Researcher: The target is an NADPH-dependent FMN reductase from Actinomycetes, possibly one domain of it: MTARLKILAINGSERDGNTADVLRHAAEAAEQRGVDFETVDLRNTWMERCGPCGDCNDRPVACELADGVPGVVRKMVDADGIIFAAPVHGFGTSSLMQTFIERAGVGYLRFDRPLSNKVAGVISVARRYSAGEVWAQLTVNALLNRMIVVGSGFPATVHALHRGDALKDEEGLKNVTRLVHRMADMMQLLDDHRRLTGEDDLLPSGEVNERVGLALNETGASA

The starting design is a 65-residue minibinder: MTEAERQHMKQGLADAIDYNEFQREMHTKIAAKTDDEEVRADARMMVASAIEVKEQLEVRLRALD

Computed backbone of the complex, before any changes:
Amino acid sequence: MTARLKILAINGSERDGNTADVLRHAAEAAEQRGVDFETVDLRNTWMERCGPCGDCNDRPVACELADGVPGVVRKMVDADGIIFAAPVHGFGTSSLMQTFIERAGVGYLRFDRPLSNKVAGVISVARRYSAGEVWAQLTVNALLNRMIVVGSGFPATVHALHRGDALKDEEGLKNVTRLVHRMADMMQLLDDHRRLTGEDDLLPSGEVNERVGLALNETGASA
Amino acid sequence: MTEAERQHMKQGLADAIDYNEFQREMHTKIAAKTDDEEVRADARMMVASAIEVKEQLEVRLRALD
């Protein structure tokens, strides 16, 4: 009996609409590879904006905010693959996804990079504009976290105007399937390597802890 | 605060407590395993911070009971 590998999808949409439809399609693709698929809807996640303290940027302290962010981060740490999925809002990613990236990035994911070597995928959903820009933005975030972004061909960008339109974008949905299948293949390769070698870290980190060597913030308060 | 808001806050506190315990465990292992004294010192400070924050969160959680 072997525990199944798992993809966690982070859904940045304000509604159960086109992005959710795309993620249901992605879940079917994961099942075709025997991979578990869980979605976290950020619209249903209590998230405070980052506060004014700044402490976890400058010194080794844990974040004191108590909301839904650490629970989502823990699920990401426990997953084998992570999909960041967001609609385009205002030529950028959704406010929910941006808030999550800001809160998780400094307080939990920076420095130790607990997502290192996890397999990442990005899905963007747009009517017409900026699907590629949002895709690129979220890809940079995955790379910053030292994740493995898979090359699955065309980016998983899906076009949709009205509810239900994403299901009509056959090329977009095919690109989502290819993404999920490629992620599953990479996750399996990494799992096979861990089993064969006994090593957890497939690609040794060049940065063990980003906090080490930071000067205490003797800030440019004069700025 | 509504009962729904209270339950969401309790869940957030519980999740934050769990994450701080996870951080304590992770940094304890890092401190034990590393040959780099700067990494060890940083990990030990993270252990201490995670303990302190977890205790504060537990107080807040009990206050909502």

Where does it sit?

Modeller: Binder helix 1 runs from target Trp46, across a helical patch including Pro70, Arg74 and Tyr108, to Asp112 in a loop. Helix 2 follows the target loop from Pro60 to Glu64 and also reaches Asn209 and Arg211. All structures and binding outcomes here are computed predictions, not measurements.

Researcher: Taking the best design so far as the parent of each candidate, is there a gain, loss or no change from F22M with M26G?

Modeller: A predicted loss. On the parent's helix 1, Phe22 rests against target Arg74 and Val77, and Met26 against Asp112. The candidate cannot be placed reliably. Losing the aromatic ring may cost packing, while glycine removes a side chain and may loosen the helix. Either could be responsible.

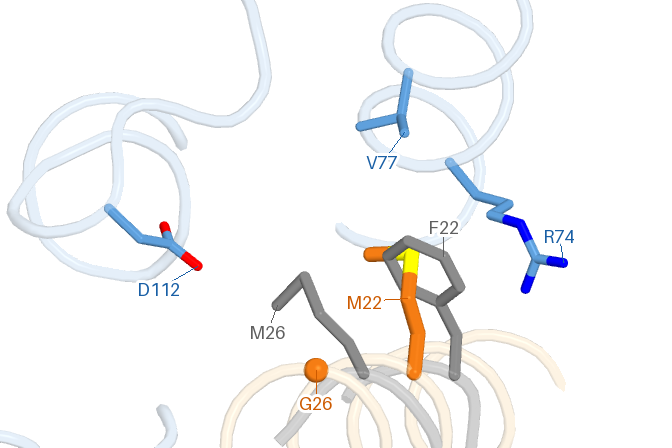
F22M and M26G, with old side chains gray, new ones orange, and target Arg74, Val77 and Asp112 blue. These views use one predicted model apiece and draw its polar contacts as dashes; only those that persist from model to model count as bonds in the text.

Researcher: Is V39M with M46T likely to gain or lose affinity?

Modeller: Likely to lose it. On the parent's helix 2, Val39 only grazes target Val212, whereas Met46 lies against Pro60 and Val61. The candidate has no dependable pose. Short, branched threonine may fail to cover that loop, though the two mutations aren't separated.

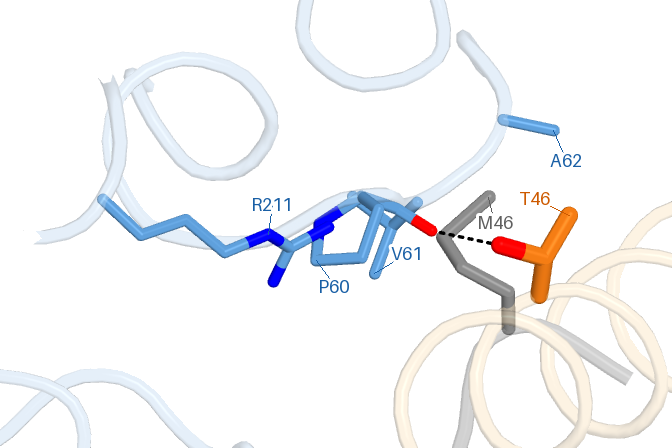
M46T beside target Pro60, Val61, Ala62 and Arg211.

Researcher: Does binding get better or worse with V39K alone?

Modeller: Most likely neither, so the parent stays. Lysine swaps a faint touch on target Val212 for equally faint ones on Ser205, Glu207 and Asn209, and binder Val53 leaves target Ala62. Position 39 seems peripheral enough to accept a charge.

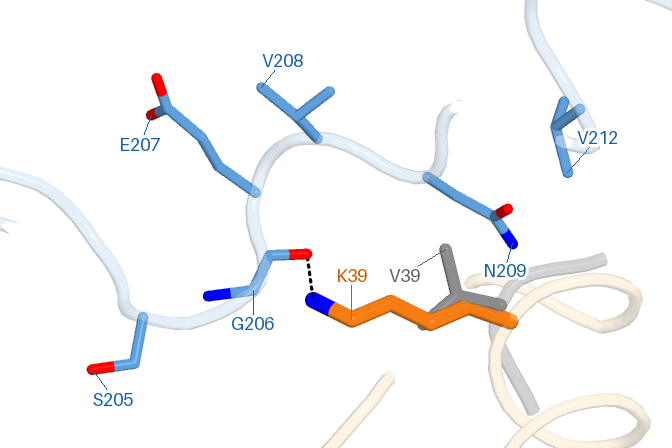
V39K near target Ser205, Glu207, Asn209 and Val212.

Researcher: Does H27Q improve affinity?

Modeller: No, predicted affinity drops sharply. His27, on helix 1 of the parent, hydrogen-bonds to target Asp112, and with glutamine no convincing complex emerges. Glutamine can donate hydrogen bonds too, so the ring's particular shape and geometry probably matter.

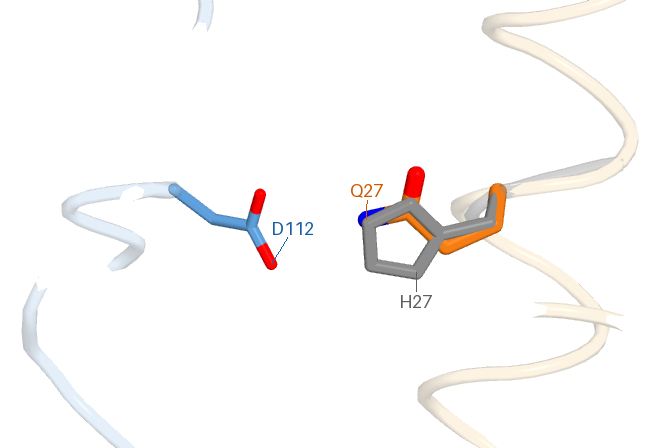
H27Q laid onto the parent's pose, beside target Asp112.

Researcher: How does binding shift, if at all, with S49W and L57K?

Modeller: It shifts downward in the prediction. On the parent's helix 2, Ser49 nestles against target Val61 and hydrogen-bonds to the Ala62 backbone, while Leu57 just brushes Glu64 and Ala66. The candidate's placement is uncertain. Tryptophan may be too bulky so near the loop, but lysine could share the blame.

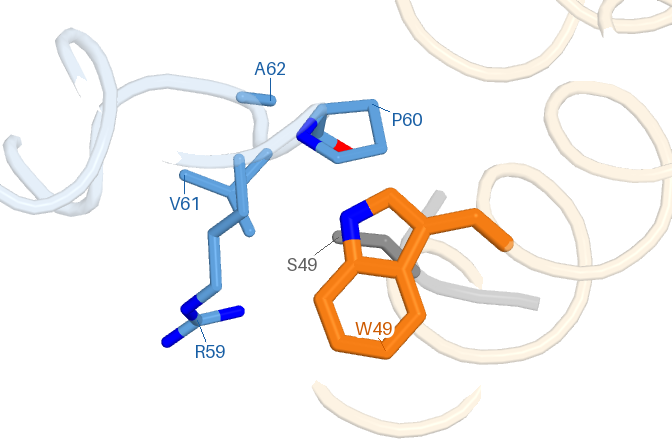
S49W beside target Arg59, Pro60, Val61 and Ala62.

Researcher: If D42L goes into the binder, is the complex more or less stable?

Modeller: Far less stable, as modelled. The parent's Asp42, on helix 2, sits near the like charge of target Asp112, but it also hydrogen-bonds to Asn209 and contacts Arg211 and Val212. Leucine yields no trustworthy pose. Presumably those polar partners are worth more than any relief from repulsion.

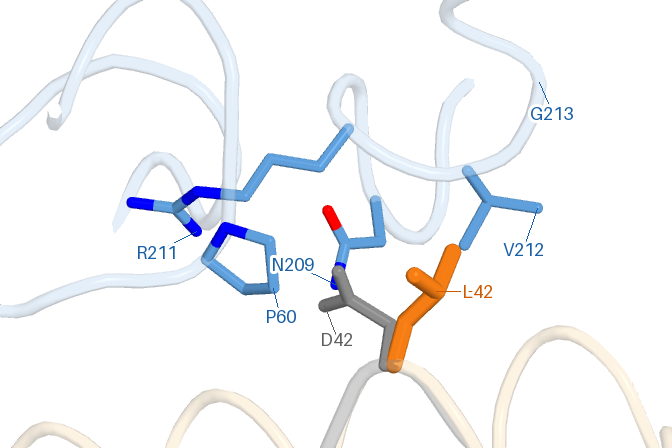
D42L laid onto the parent's pose, among target Pro60, Asn209, Arg211 and Val212.

Researcher: Gain, loss or no change from H8M with M26R?

Modeller: A predicted gain, and this becomes the parent. Both sit on helix 1. Met8 settles onto target Trp46, which histidine hardly reaches. Where Met26 simply leans on target Asp112, Arg26 forms a salt bridge with it, hydrogen-bonds to its backbone and contacts Pro114.

Elsewhere, binder His27 adds packing with target Asp112, and binder Met45 with Arg59 and Val61. Binder Glu38 and Asp42 leave target Val212, and Asp42 loses its bond to Asn209. Both mutations look chemically well matched, so neither gets sole credit.

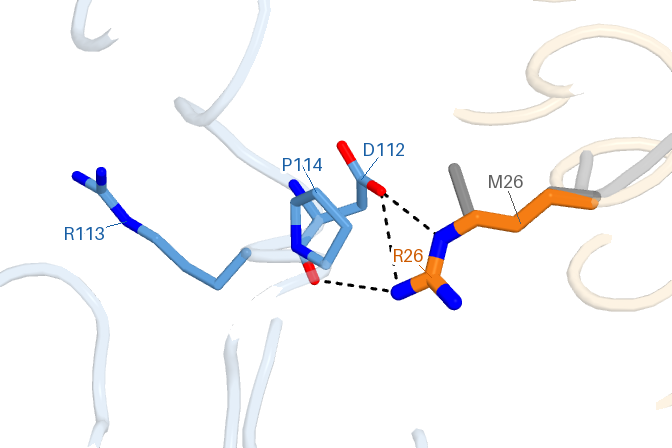
M26R beside target Asp112, Arg113 and Pro114.

Researcher: Is L13V likely to gain or lose affinity?

Modeller: Likely neither; predicted affinity holds and the parent stays. The shorter side chain on helix 1 gives up most of leucine's contact with target Ala66. Binder Leu57 now meets that alanine, perhaps compensating, while binder Asp42 loses its packing against target Arg211.

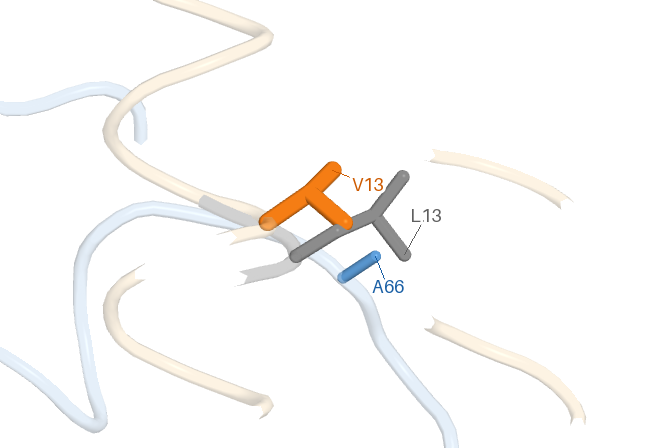
L13V beside target Ala66.

Researcher: Is binding better or worse with D15A?

Modeller: Worse, by the prediction. Asp15, on binder helix 1, lies against target Gly71, whereas alanine only skims Asp67, Pro70 and Gly71. Glycine has no side chain to offer, so the binder may need to supply the reach.

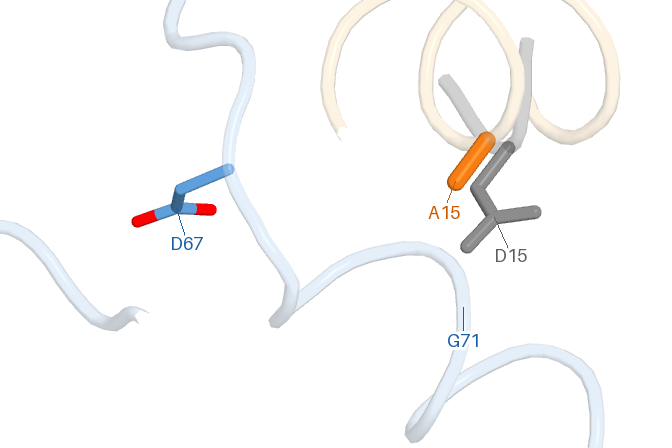
D15A near target Asp67 and Gly71.

Researcher: Does Y19M improve affinity?

Modeller: Yes, computed affinity improves, and the mutation is carried forward. In the parent, Tyr19 on helix 1 contacts target Pro70, Val73, Arg74 and Tyr108, and hydrogen-bonds to the Tyr108 backbone. Methionine keeps those neighbours without the bond, and binder Ala16 gains contact with target Pro70. A slimmer, flexible side chain may fit this largely nonpolar patch more comfortably.

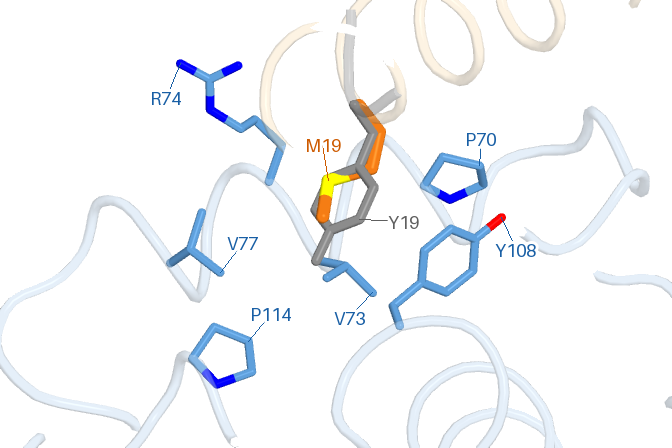
Y19M among target Pro70, Val73, Arg74 and Tyr108.

Researcher: How does binding shift, if at all, with M9Y and S49M?

Modeller: Steeply downward, in the prediction. Tyr9 on helix 1 contacts target Trp46, as methionine does. Met49 keeps serine's contact with target Val61 but loses the hydrogen bond to Ala62. Binder Asp42 also loses target Pro60 and the salt bridge it makes with Arg211 in the parent, and binder Met45 leaves Arg59. Bulk at 49 may displace helix 2, although Tyr9 could contribute.

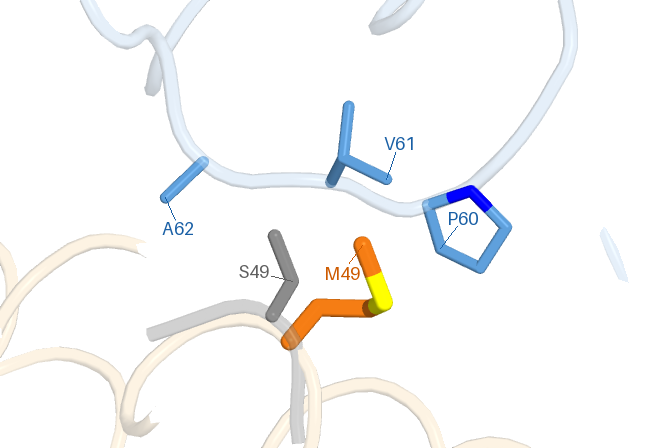
S49M beside target Pro60, Val61 and Ala62.

Researcher: With Q56Y, is the complex more or less stable?

Modeller: About equally stable as modelled, so the parent is unchanged. At this spot on helix 2, glutamine and tyrosine alike scarcely reach target Glu64. The ring apparently finds little to cover.

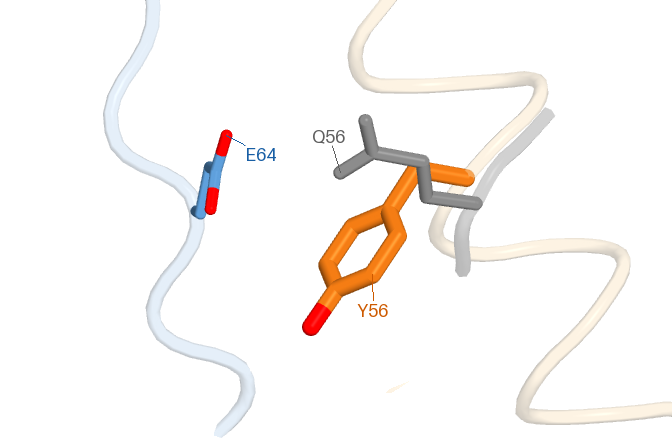
Q56Y near target Glu64.

Researcher: Gain, loss or no change from L57N?

Modeller: A large predicted gain, making this the parent. Leu57 on helix 2 brushes target Glu64 and Ala66, and asparagine brushes only Ala66. Farther along the helix, binder Val39 gains contact with target Asn209. A polar residue may suit this edge, but the contacts don't explain so large an effect.

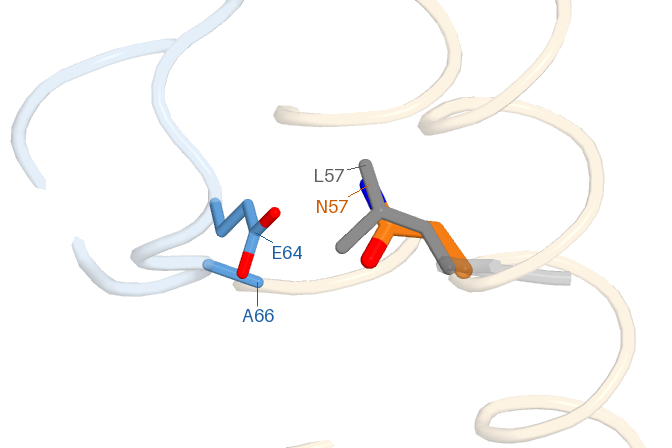
L57N near target Glu64 and Ala66.

Researcher: Is G12W with Q56R likely to gain or lose affinity?

Modeller: Likely neither; affinity is expected to hold, and the pair isn't kept. Gly12 on helix 1 hardly meets target Ala66 and Asp67, while tryptophan lies against Trp46 and Asp67. Arg56 turns a faint touch on target Glu64 into a salt bridge. However, binder Met8 and Met9 both lose Trp46, so the new contacts may merely replace old ones.

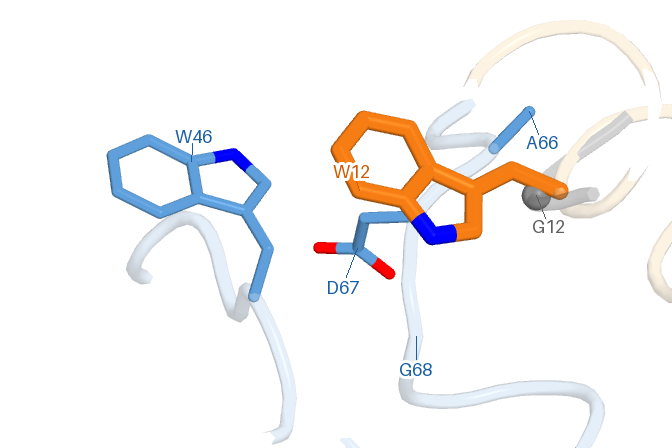
G12W among target Trp46, Ala66, Asp67 and Gly68.

Researcher: Is binding better or worse with G12M alone?

Modeller: Most likely neither, by the prediction, so glycine stays. Methionine reaches farther, onto target Trp46, Asp67 and Gly68, but binder Met9 comes off Trp46. Neighbouring binder side chains seem to compete for the same surface.

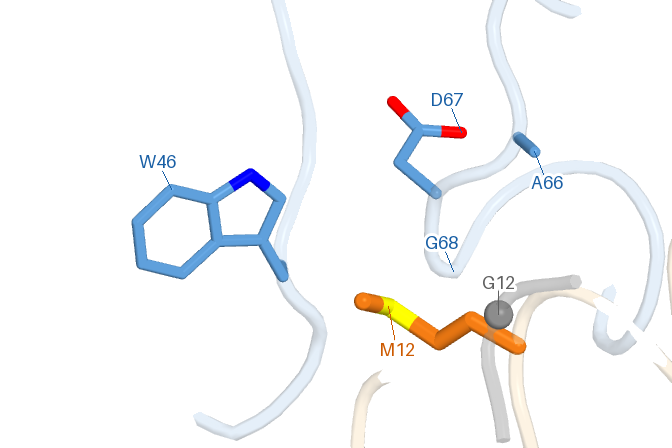
G12M among target Trp46, Ala66, Asp67 and Gly68.

Researcher: Does M46H improve affinity?

Modeller: No, predicted affinity falls a long way. The parent's Met46, on helix 2, spans target Pro60, Val61 and Ala62, with a backbone-to-backbone hydrogen bond to Pro60. Histidine keeps that bond and adds hydrogen bonding to the Pro60 backbone, but its packing shrinks to Pro60 alone. Nonpolar coverage of this loop appears to matter more than the added bond.

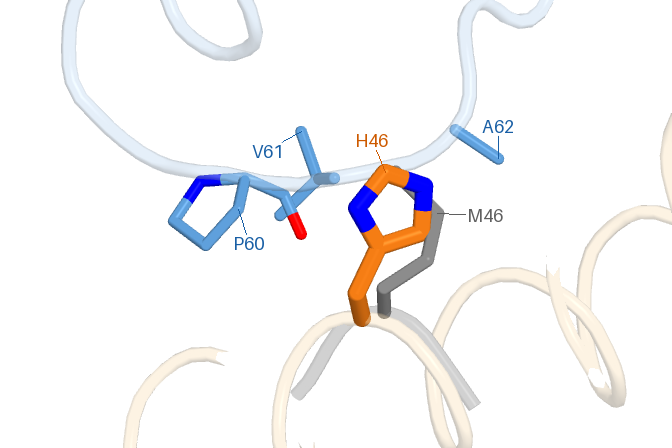
M46H beside target Pro60, Val61 and Ala62.

Researcher: Which design comes out best overall?

Modeller: The one carrying H8M, Y19M, M26R and L57N, which ranks far above the start and has a confidently predicted interface: MTEAERQMMKQGLADAIDMNEFQRERHTKIAAKTDDEEVRADARMMVASAIEVKEQNEVRLRALD

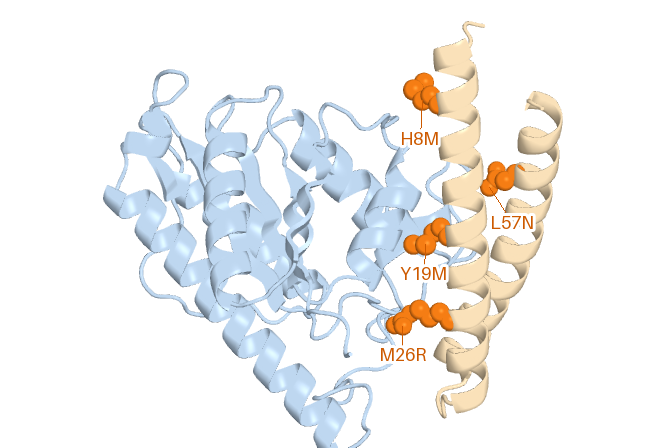
The whole final complex, with the target pale blue, the binder pale orange and side chains that differ from the start as orange spheres.

Researcher: What does this target want from a binder?

Modeller: On helix 1, the predictions favor flexible, nonpolar Met19 in the target's Pro70 and Tyr108 patch, His27 at Asp112, and aspartate over alanine at position 15. They favor Met8 on target Trp46 and Arg26 on Asp112 as a pair. Binder Asp18 and Phe22 meet target Arg74 through charge and packing respectively, though neither is tested alone.

On helix 2, they favor Asp42 by target Arg211, a long nonpolar Met46 across Pro60 to Ala62, and asparagine over leucine at 57. Small, hydrogen-bonding Ser49 probably belongs too, although its replacements come only in pairs.

They argue against glutamine at 27, leucine at 42, more polar residues at 46 and probably bulk at 49. Larger side chains at 12 and 56 bring no predicted benefit, even when they add contacts.